Biochemist: The target is bacterial large ribosomal subunit protein uL22: MEKTTVKAQSKYLRQSPYKMRLVLNLIRGLDVQDALNVLTFTKRKAATEIKQLLESAIANAEANYNLDSSDLYISKAIANEGPTLKRFRPRARGRAGRINKRTTHLLIELESVSE

The starting binder is a nanobody: EVQLVESGGRLVRTGGSLRLSCAASGFTFSTFTMGWFRQAPGKEREVVAAITDGDALKWHADFVKGRFTISRDNAKNTVYLQMNSLKPEDTAVYYCAAWTYSPSGTAYRYWGQGTQVTVSS

Where do they meet?

Structural biologist: The structures and outcomes here are all computed predictions, untested by experiment. Numbering is sequential along each chain, not by an antibody scheme.

The target offers a helical surface bearing Leu26, Val38 and Phe41, a loop from Arg28 to Asp31, and a strand around Ser75. The binder's CDR2 and framework cover the helical surface, while CDR3 lies across the loop and hydrogen-bonds to the strand's backbone. This is our first baseline, and each improvement replaces it.

Biochemist: Is Trp59→Asn + Gly105→Val + Arg109→Pro affinity-enhancing, affinity-reducing or affinity-neutral?

Structural biologist: Affinity-reducing, by prediction. In CDR2, Trp59 spans target Leu26, Val38, Phe41 and Thr42. The smaller Asn hydrogen-bonds to Thr42 but gives up Leu26 and Val38. In CDR3, Val105 loses the backbone bond to target Ala77, and Pro109 loses the bond to target Gly29 and the salt bridge with Asp31. Any of these losses could contribute.

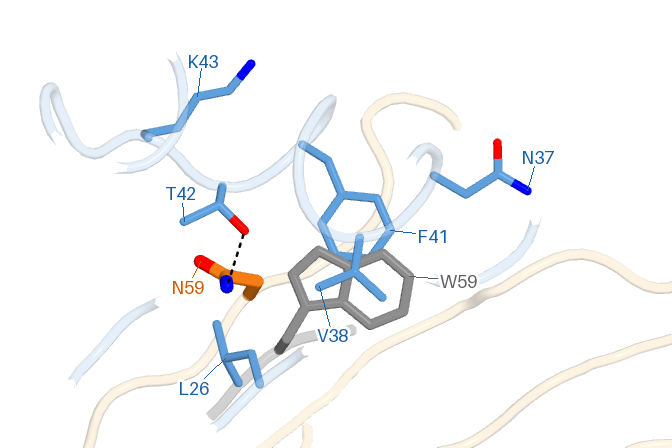
Trp59→Asn, with the old side chain gray, the new one orange, and target residues including Val38, Phe41 and Thr42 blue. Dashes in these pictures mark polar contacts in a single prediction; the description keeps to bonds found in a majority of the models.

Biochemist: True or false: Trp99→Phe would boost affinity.

Structural biologist: True, predicted affinity goes up, and Phe99 joins the baseline. This CDR3 residue gives up its hydrogen bond and packing with target Leu26 and rests against Gly29 and Leu30. Binder Tyr101 also gains a hydrogen bond to target Asn25. The smaller ring may fit the loop more comfortably while still covering its nonpolar surface.

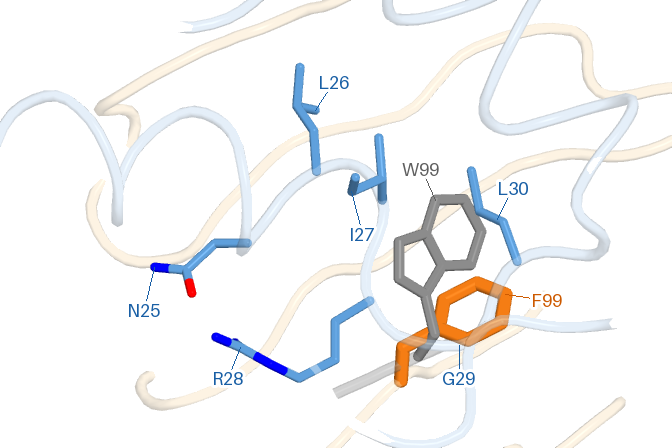
Trp99→Phe beside target Leu26, Gly29 and Leu30.

Biochemist: How does Ala107→Glu stack up against the baseline?

Structural biologist: Far behind it in predicted binding. Ala107, in CDR3, nestles against target Arg28 and Ser75 and pairs with the Ser75 backbone. With Glu, the binder cannot be placed reliably, so its contacts are unknown. I infer that a long, charged side chain fits poorly here, even with an arginine nearby.

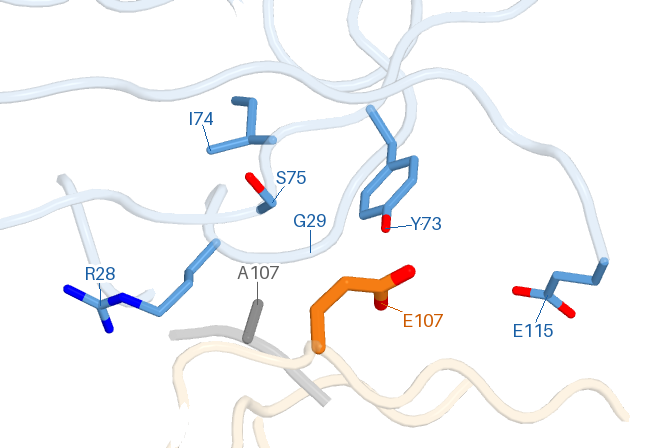
Ala107→Glu near target Arg28, Tyr73 and Ser75.

Biochemist: Is binding lost with Arg109→Lys?

Structural biologist: Yes, modelled binding declines sharply. Both residues hydrogen-bond to the backbone of target Gly29, but only Arg also lies against Gly29 and Tyr73 and forms the Asp31 salt bridge. Positive charge alone seems insufficient. Arginine's flat guanidinium group can pack and donate several hydrogen bonds at once.

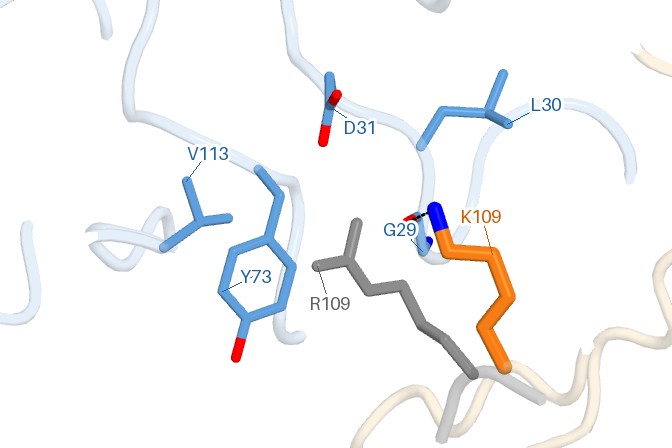
Arg109→Lys with target Gly29, Asp31 and Tyr73.

Biochemist: Is it correct that Ser104→Thr outperforms the baseline?

Structural biologist: No, it is predicted to underperform. Either residue at this CDR3 position only grazes target Lys76 and Ile78. Binder Tyr101 loses its bond to target Asn25, so the branched side chain might shift the loop, but the local contacts offer no explanation.

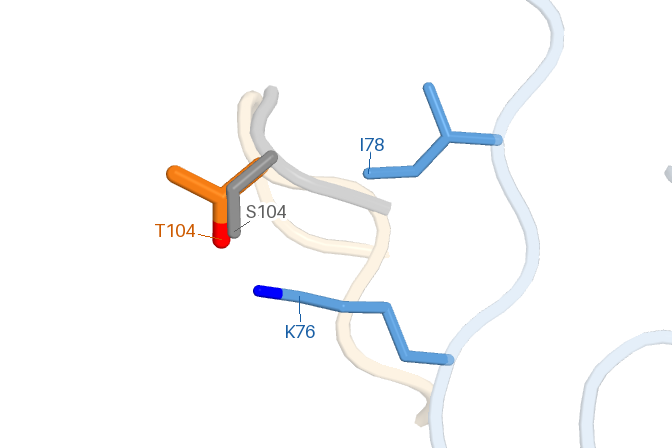
Ser104→Thr near target Lys76 and Ile78.

Biochemist: How would you categorise Thr33→Ile + Leu57→Trp + Phe99→Asn?

Structural biologist: As strongly affinity-reducing in the prediction, with no dependable bound arrangement. In the baseline, CDR1's Thr33 hydrogen-bonds to the backbone of target Asn25, CDR2's Leu57 touches target Leu26 and Arg44, and Phe99 covers the target loop. The swaps remove a hydroxyl, add bulk and replace a ring with a polar group, and their effects cannot be separated.

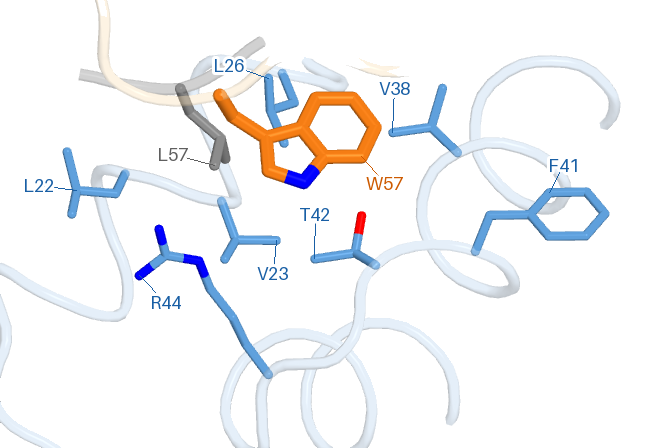
Leu57→Trp among target Leu22, Leu26 and Arg44.

Biochemist: True or false: Thr52→Val + Ser104→Glu + Ala107→Glu would raise affinity.

Structural biologist: False; computed affinity falls steeply, and no trustworthy complex emerges. Thr52, in CDR2, normally sits against target Asn25 and Leu26, and Val keeps its shape without the hydroxyl. Glu107 causes a similar collapse alone, so it may suffice here, which leaves the other two swaps hard to judge.

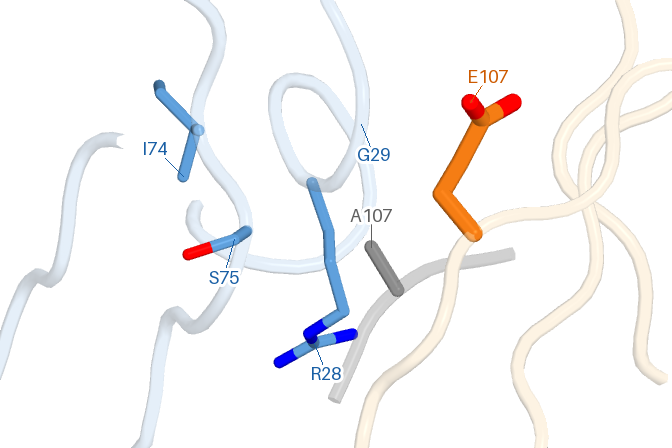
Ala107→Glu beside target Arg28, Gly29 and Ser75.

Biochemist: Where does Gly105→Trp stand against the baseline?

Structural biologist: Behind it in predicted binding. The indole reaches target Arg28 and Ile78, but the backbone bond to target Ala77 disappears, as does binder Tyr101's bond to target Asn25. Accommodating so large a ring may disturb CDR3 more than the added packing repays.

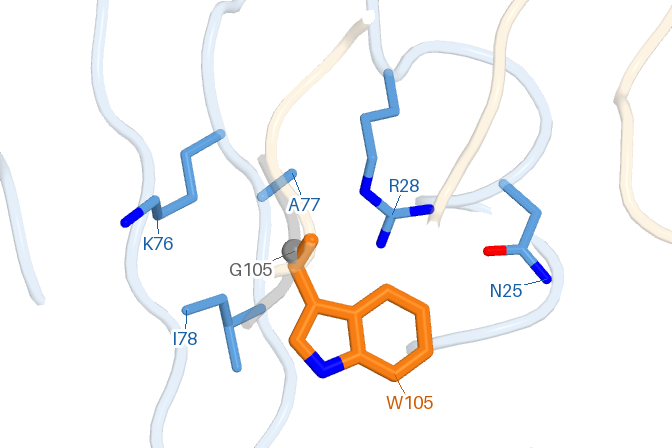
Gly105→Trp with target Arg28, Ala77 and Ile78.

Biochemist: Is binding lost with Ala50→Ile + Asp55→Glu + Pro103→Thr?

Structural biologist: No, a gain is predicted, and all three swaps enter the baseline. In CDR2, Ala50 scarcely reaches target Leu26, whereas Ile packs against both Leu26 and Leu30, and binder Trp59 leaves Leu26. Neither Glu55 nor Thr103 holds a lasting target contact. Better hydrophobic filling by Ile50 is the likeliest cause, though this design doesn't isolate it.

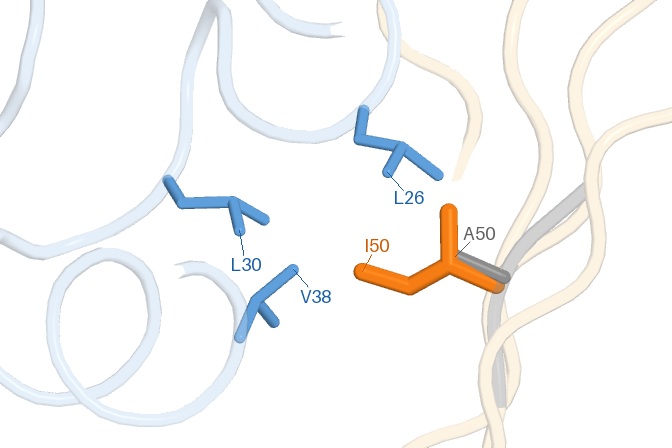
Ala50→Ile facing target Leu26, Leu30 and Val38.

Biochemist: Is it fair to say Thr106→Arg outperforms that baseline?

Structural biologist: No, predicted binding is on par, so Thr stays. This CDR3 threonine only brushes target Ser75 and Lys76. Arg forms a salt bridge with target Glu111 but also approaches target Lys3, so attraction and repulsion may cancel.

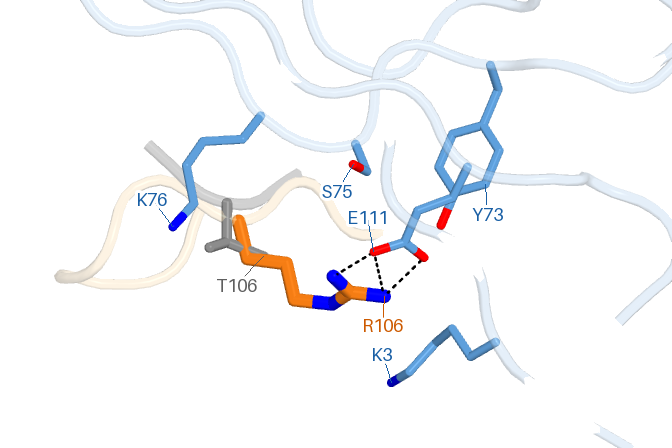
Thr106→Arg near target Lys3, Ser75 and Glu111.

Biochemist: Which category fits Asp53→Ser?

Structural biologist: Affinity-reducing, as modelled. The swap removes a negative charge from CDR2, but neither residue makes steady contact with the target, so the contacts don't explain the decline.

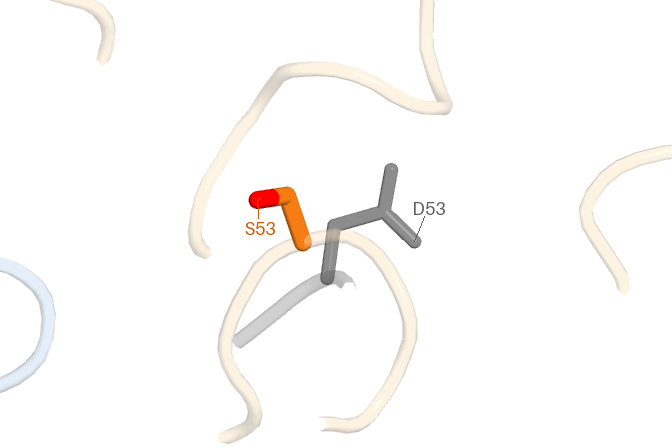
Asp53→Ser, with no target residue close enough to draw.

Biochemist: True or false: Leu57→Ile + Tyr101→Gly + Gly105→His would boost affinity.

Structural biologist: False; expected affinity stays level, and the baseline stands. Ile57 keeps target Leu22, Leu26 and Arg44. Gly101 trades tyrosine's contacts with target Asn25 and Arg28 for a backbone bond to Arg28. His105 retains the bond to target Ala77 and adds packing with Ile78, while binder Phe37 and Ile50 lose target Leu30. Gains and losses plausibly balance.

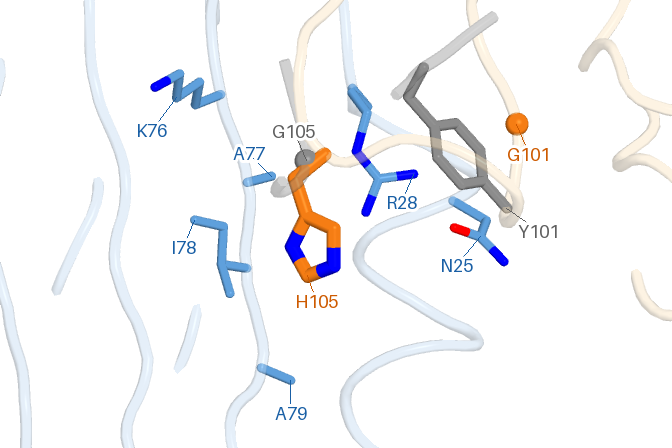
Gly105→His + Tyr101→Gly with target Asn25, Arg28, Ala77 and Ile78.

Biochemist: How does Thr52→Ser compare with the baseline?

Structural biologist: It falls behind in predicted binding. Thr rests against target Asn25 and Leu26, while Ser hardly reaches Leu26, and binder Arg109 also loses its packing with target Gly29. Since the hydroxyl survives, the missing methyl group probably matters.

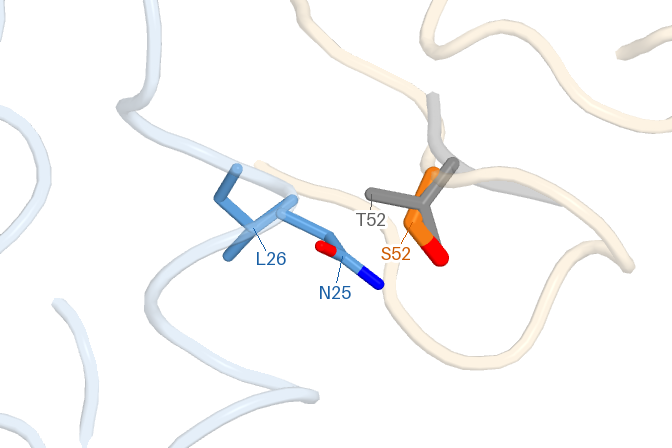
Thr52→Ser beside target Asn25 and Leu26.

Biochemist: Is binding lost with Thr33→Ser + Trp59→Asn + Ser104→Met?

Structural biologist: Yes, computed binding drops a long way. Ser33 keeps the bond to target Asn25, and Met104 stays peripheral. Asn59 exchanges tryptophan's packing against target Asn37 and Val38 for contact with Phe41 and hydrogen bonds to Val38 and Thr42. I suspect those bonds cannot replace the broad ring, but Asn59 never appears alone.

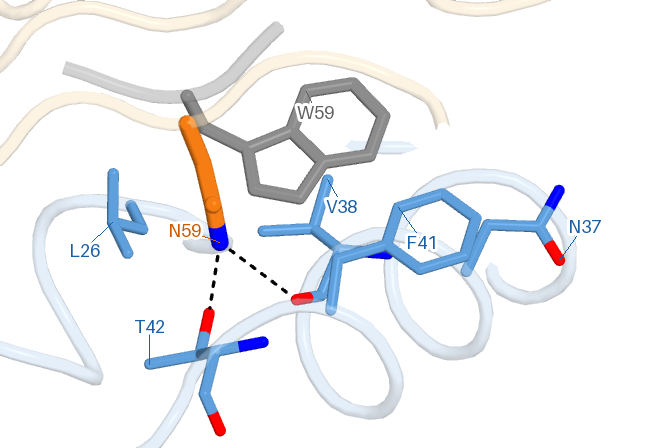
Trp59→Asn among target Asn37, Val38, Phe41 and Thr42.

Biochemist: Is it correct that Phe99→Trp outperforms the present baseline?

Structural biologist: No, it is predicted to underperform by a wide margin. Trp still covers target Gly29 and Leu30 and even adds a bond to the Gly29 backbone, but binder Phe37 loses Leu30. The larger ring may crowd its neighbours around that leucine. Phe is thus favored with either Ala or Ile at binder position 50.

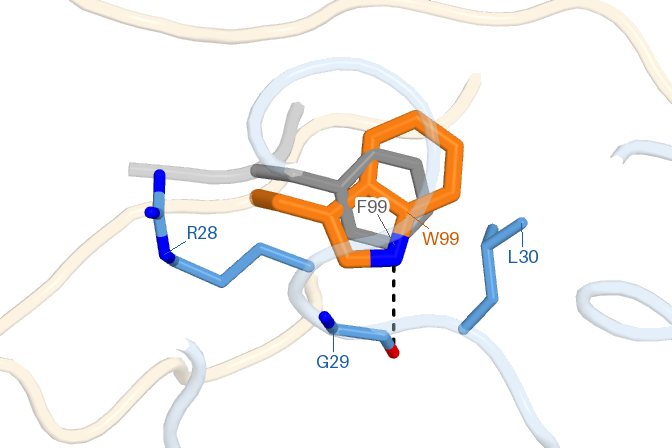
Phe99→Trp against target Arg28, Gly29 and Leu30.

Biochemist: Is Tyr101→Gln enhancing, reducing or neutral for affinity?

Structural biologist: Affinity-enhancing, by prediction, so Gln101 is carried forward. Tyr leans on target Arg28 and hydrogen-bonds to Asn25, whereas Gln both packs against Arg28 and bonds to it. The flexible amide may be a better partner for that residue. Binder Trp59 also regains target Phe41. Binder Gly105 loses its bond to target Ala77, and Arg109 its packing with target Gly29, so neither contact looks essential.

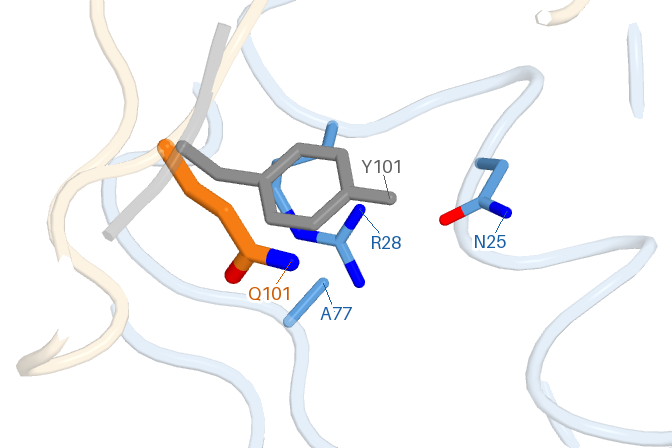
Tyr101→Gln with target Asn25, Arg28 and Ala77.

Biochemist: True or false: Ser104→Gly would increase affinity.

Structural biologist: False; modelled affinity holds steady, and Ser remains. Gly replaces glancing contacts with a backbone hydrogen bond to target Lys76. Its extra flexibility may offset whatever that bond provides.

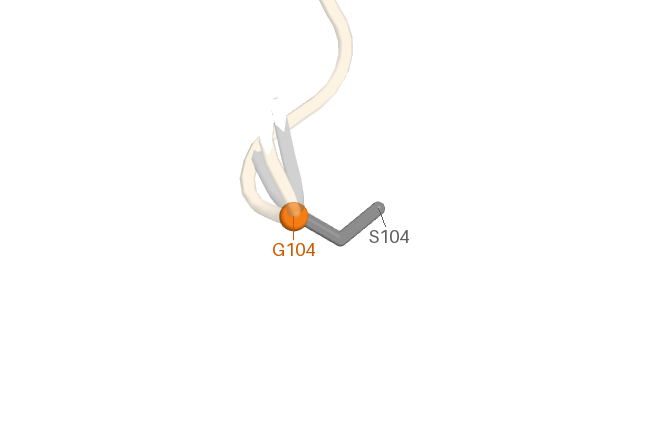
Ser104→Gly, with no target residue near enough to be shown.

Biochemist: How does Leu57→Ile alone stack up?

Structural biologist: Roughly level in predicted binding, so Leu stays. Ile keeps target Leu22 and Leu26 but loses Arg44, and binder Trp59 slips off target Phe41. Either isomer seems to cover the two leucines adequately.

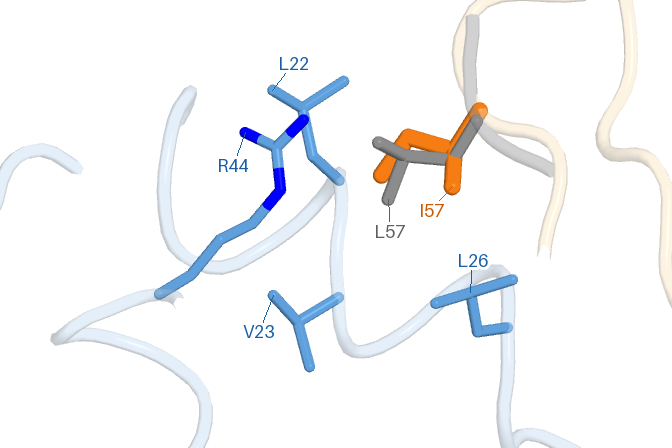
Leu57→Ile near target Leu22, Leu26 and Arg44.

Biochemist: Is binding lost with Ile50→Ala?

Structural biologist: Yes, predicted binding declines, and Ile is kept. Ala gives up target Leu30 and only skims Leu26. Binder Trp59 returns to Leu26, apparently without making up the difference. This reversal isolates position 50 and supports its role in the earlier gain.

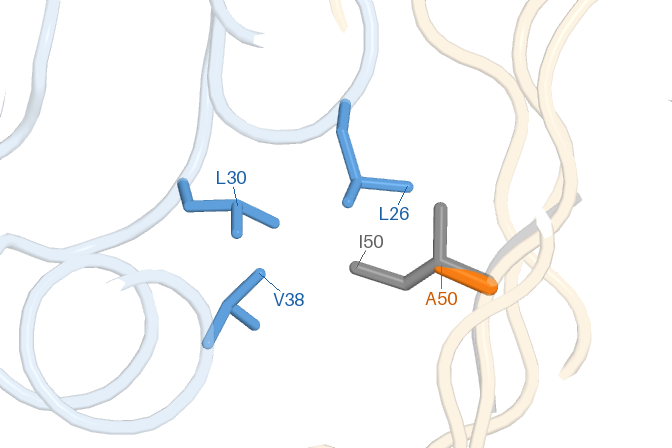
Ile50→Ala facing target Leu26, Leu30 and Val38.

Biochemist: Which design is best overall?

Structural biologist: The one carrying Ala50→Ile + Asp55→Glu + Trp99→Phe + Tyr101→Gln + Pro103→Thr. It is predicted to bind far better than the start, and its interface is modelled with confidence.

Its sequence is: EVQLVESGGRLVRTGGSLRLSCAASGFTFSTFTMGWFRQAPGKEREVVAIITDGEALKWHADFVKGRFTISRDNAKNTVYLQMNSLKPEDTAVYYCAAFTQSTSGTAYRYWGQGTQVTVSS

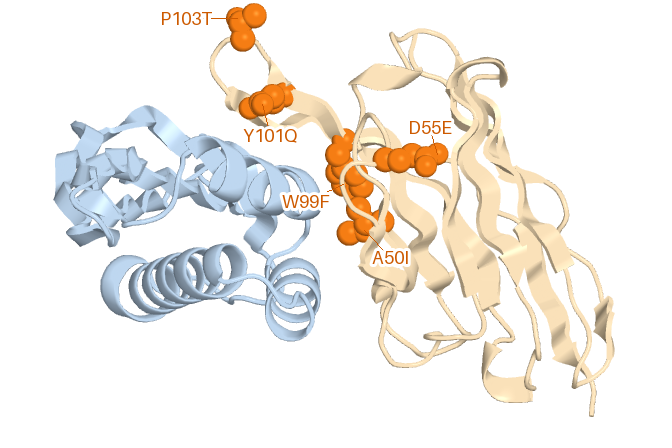
The whole final complex, with the target pale blue, the binder pale orange, and side chains that differ from the start as orange spheres.

Biochemist: So what does this target want from a binder?

Structural biologist: The predictions favor well-fitted nonpolar cover for target Leu26 and Leu30. On the binder, that means Ile at 50, Thr with its methyl at 52, Leu or Ile at 57, and Phe at 99. Trp59 probably helps by covering target Val38, though the evidence comes from combined swaps.

Around that patch, they favor Gln101 against target Arg28, Arg109 reaching target Gly29, Asp31 and Tyr73, and a small Ala107 paired with target Ser75. Binder Thr33's bond to target Asn25 and framework Arg45's salt bridge with target Asp31 persist, but their individual worth is unknown.

They disfavor Glu107, Lys109, Trp at 99 or 105, Thr104, Ser53, and smaller side chains at 50 or 52. An extra hydrogen bond or salt bridge does not by itself improve predicted binding, so the side chain's fit among its neighbours appears to matter at least as much.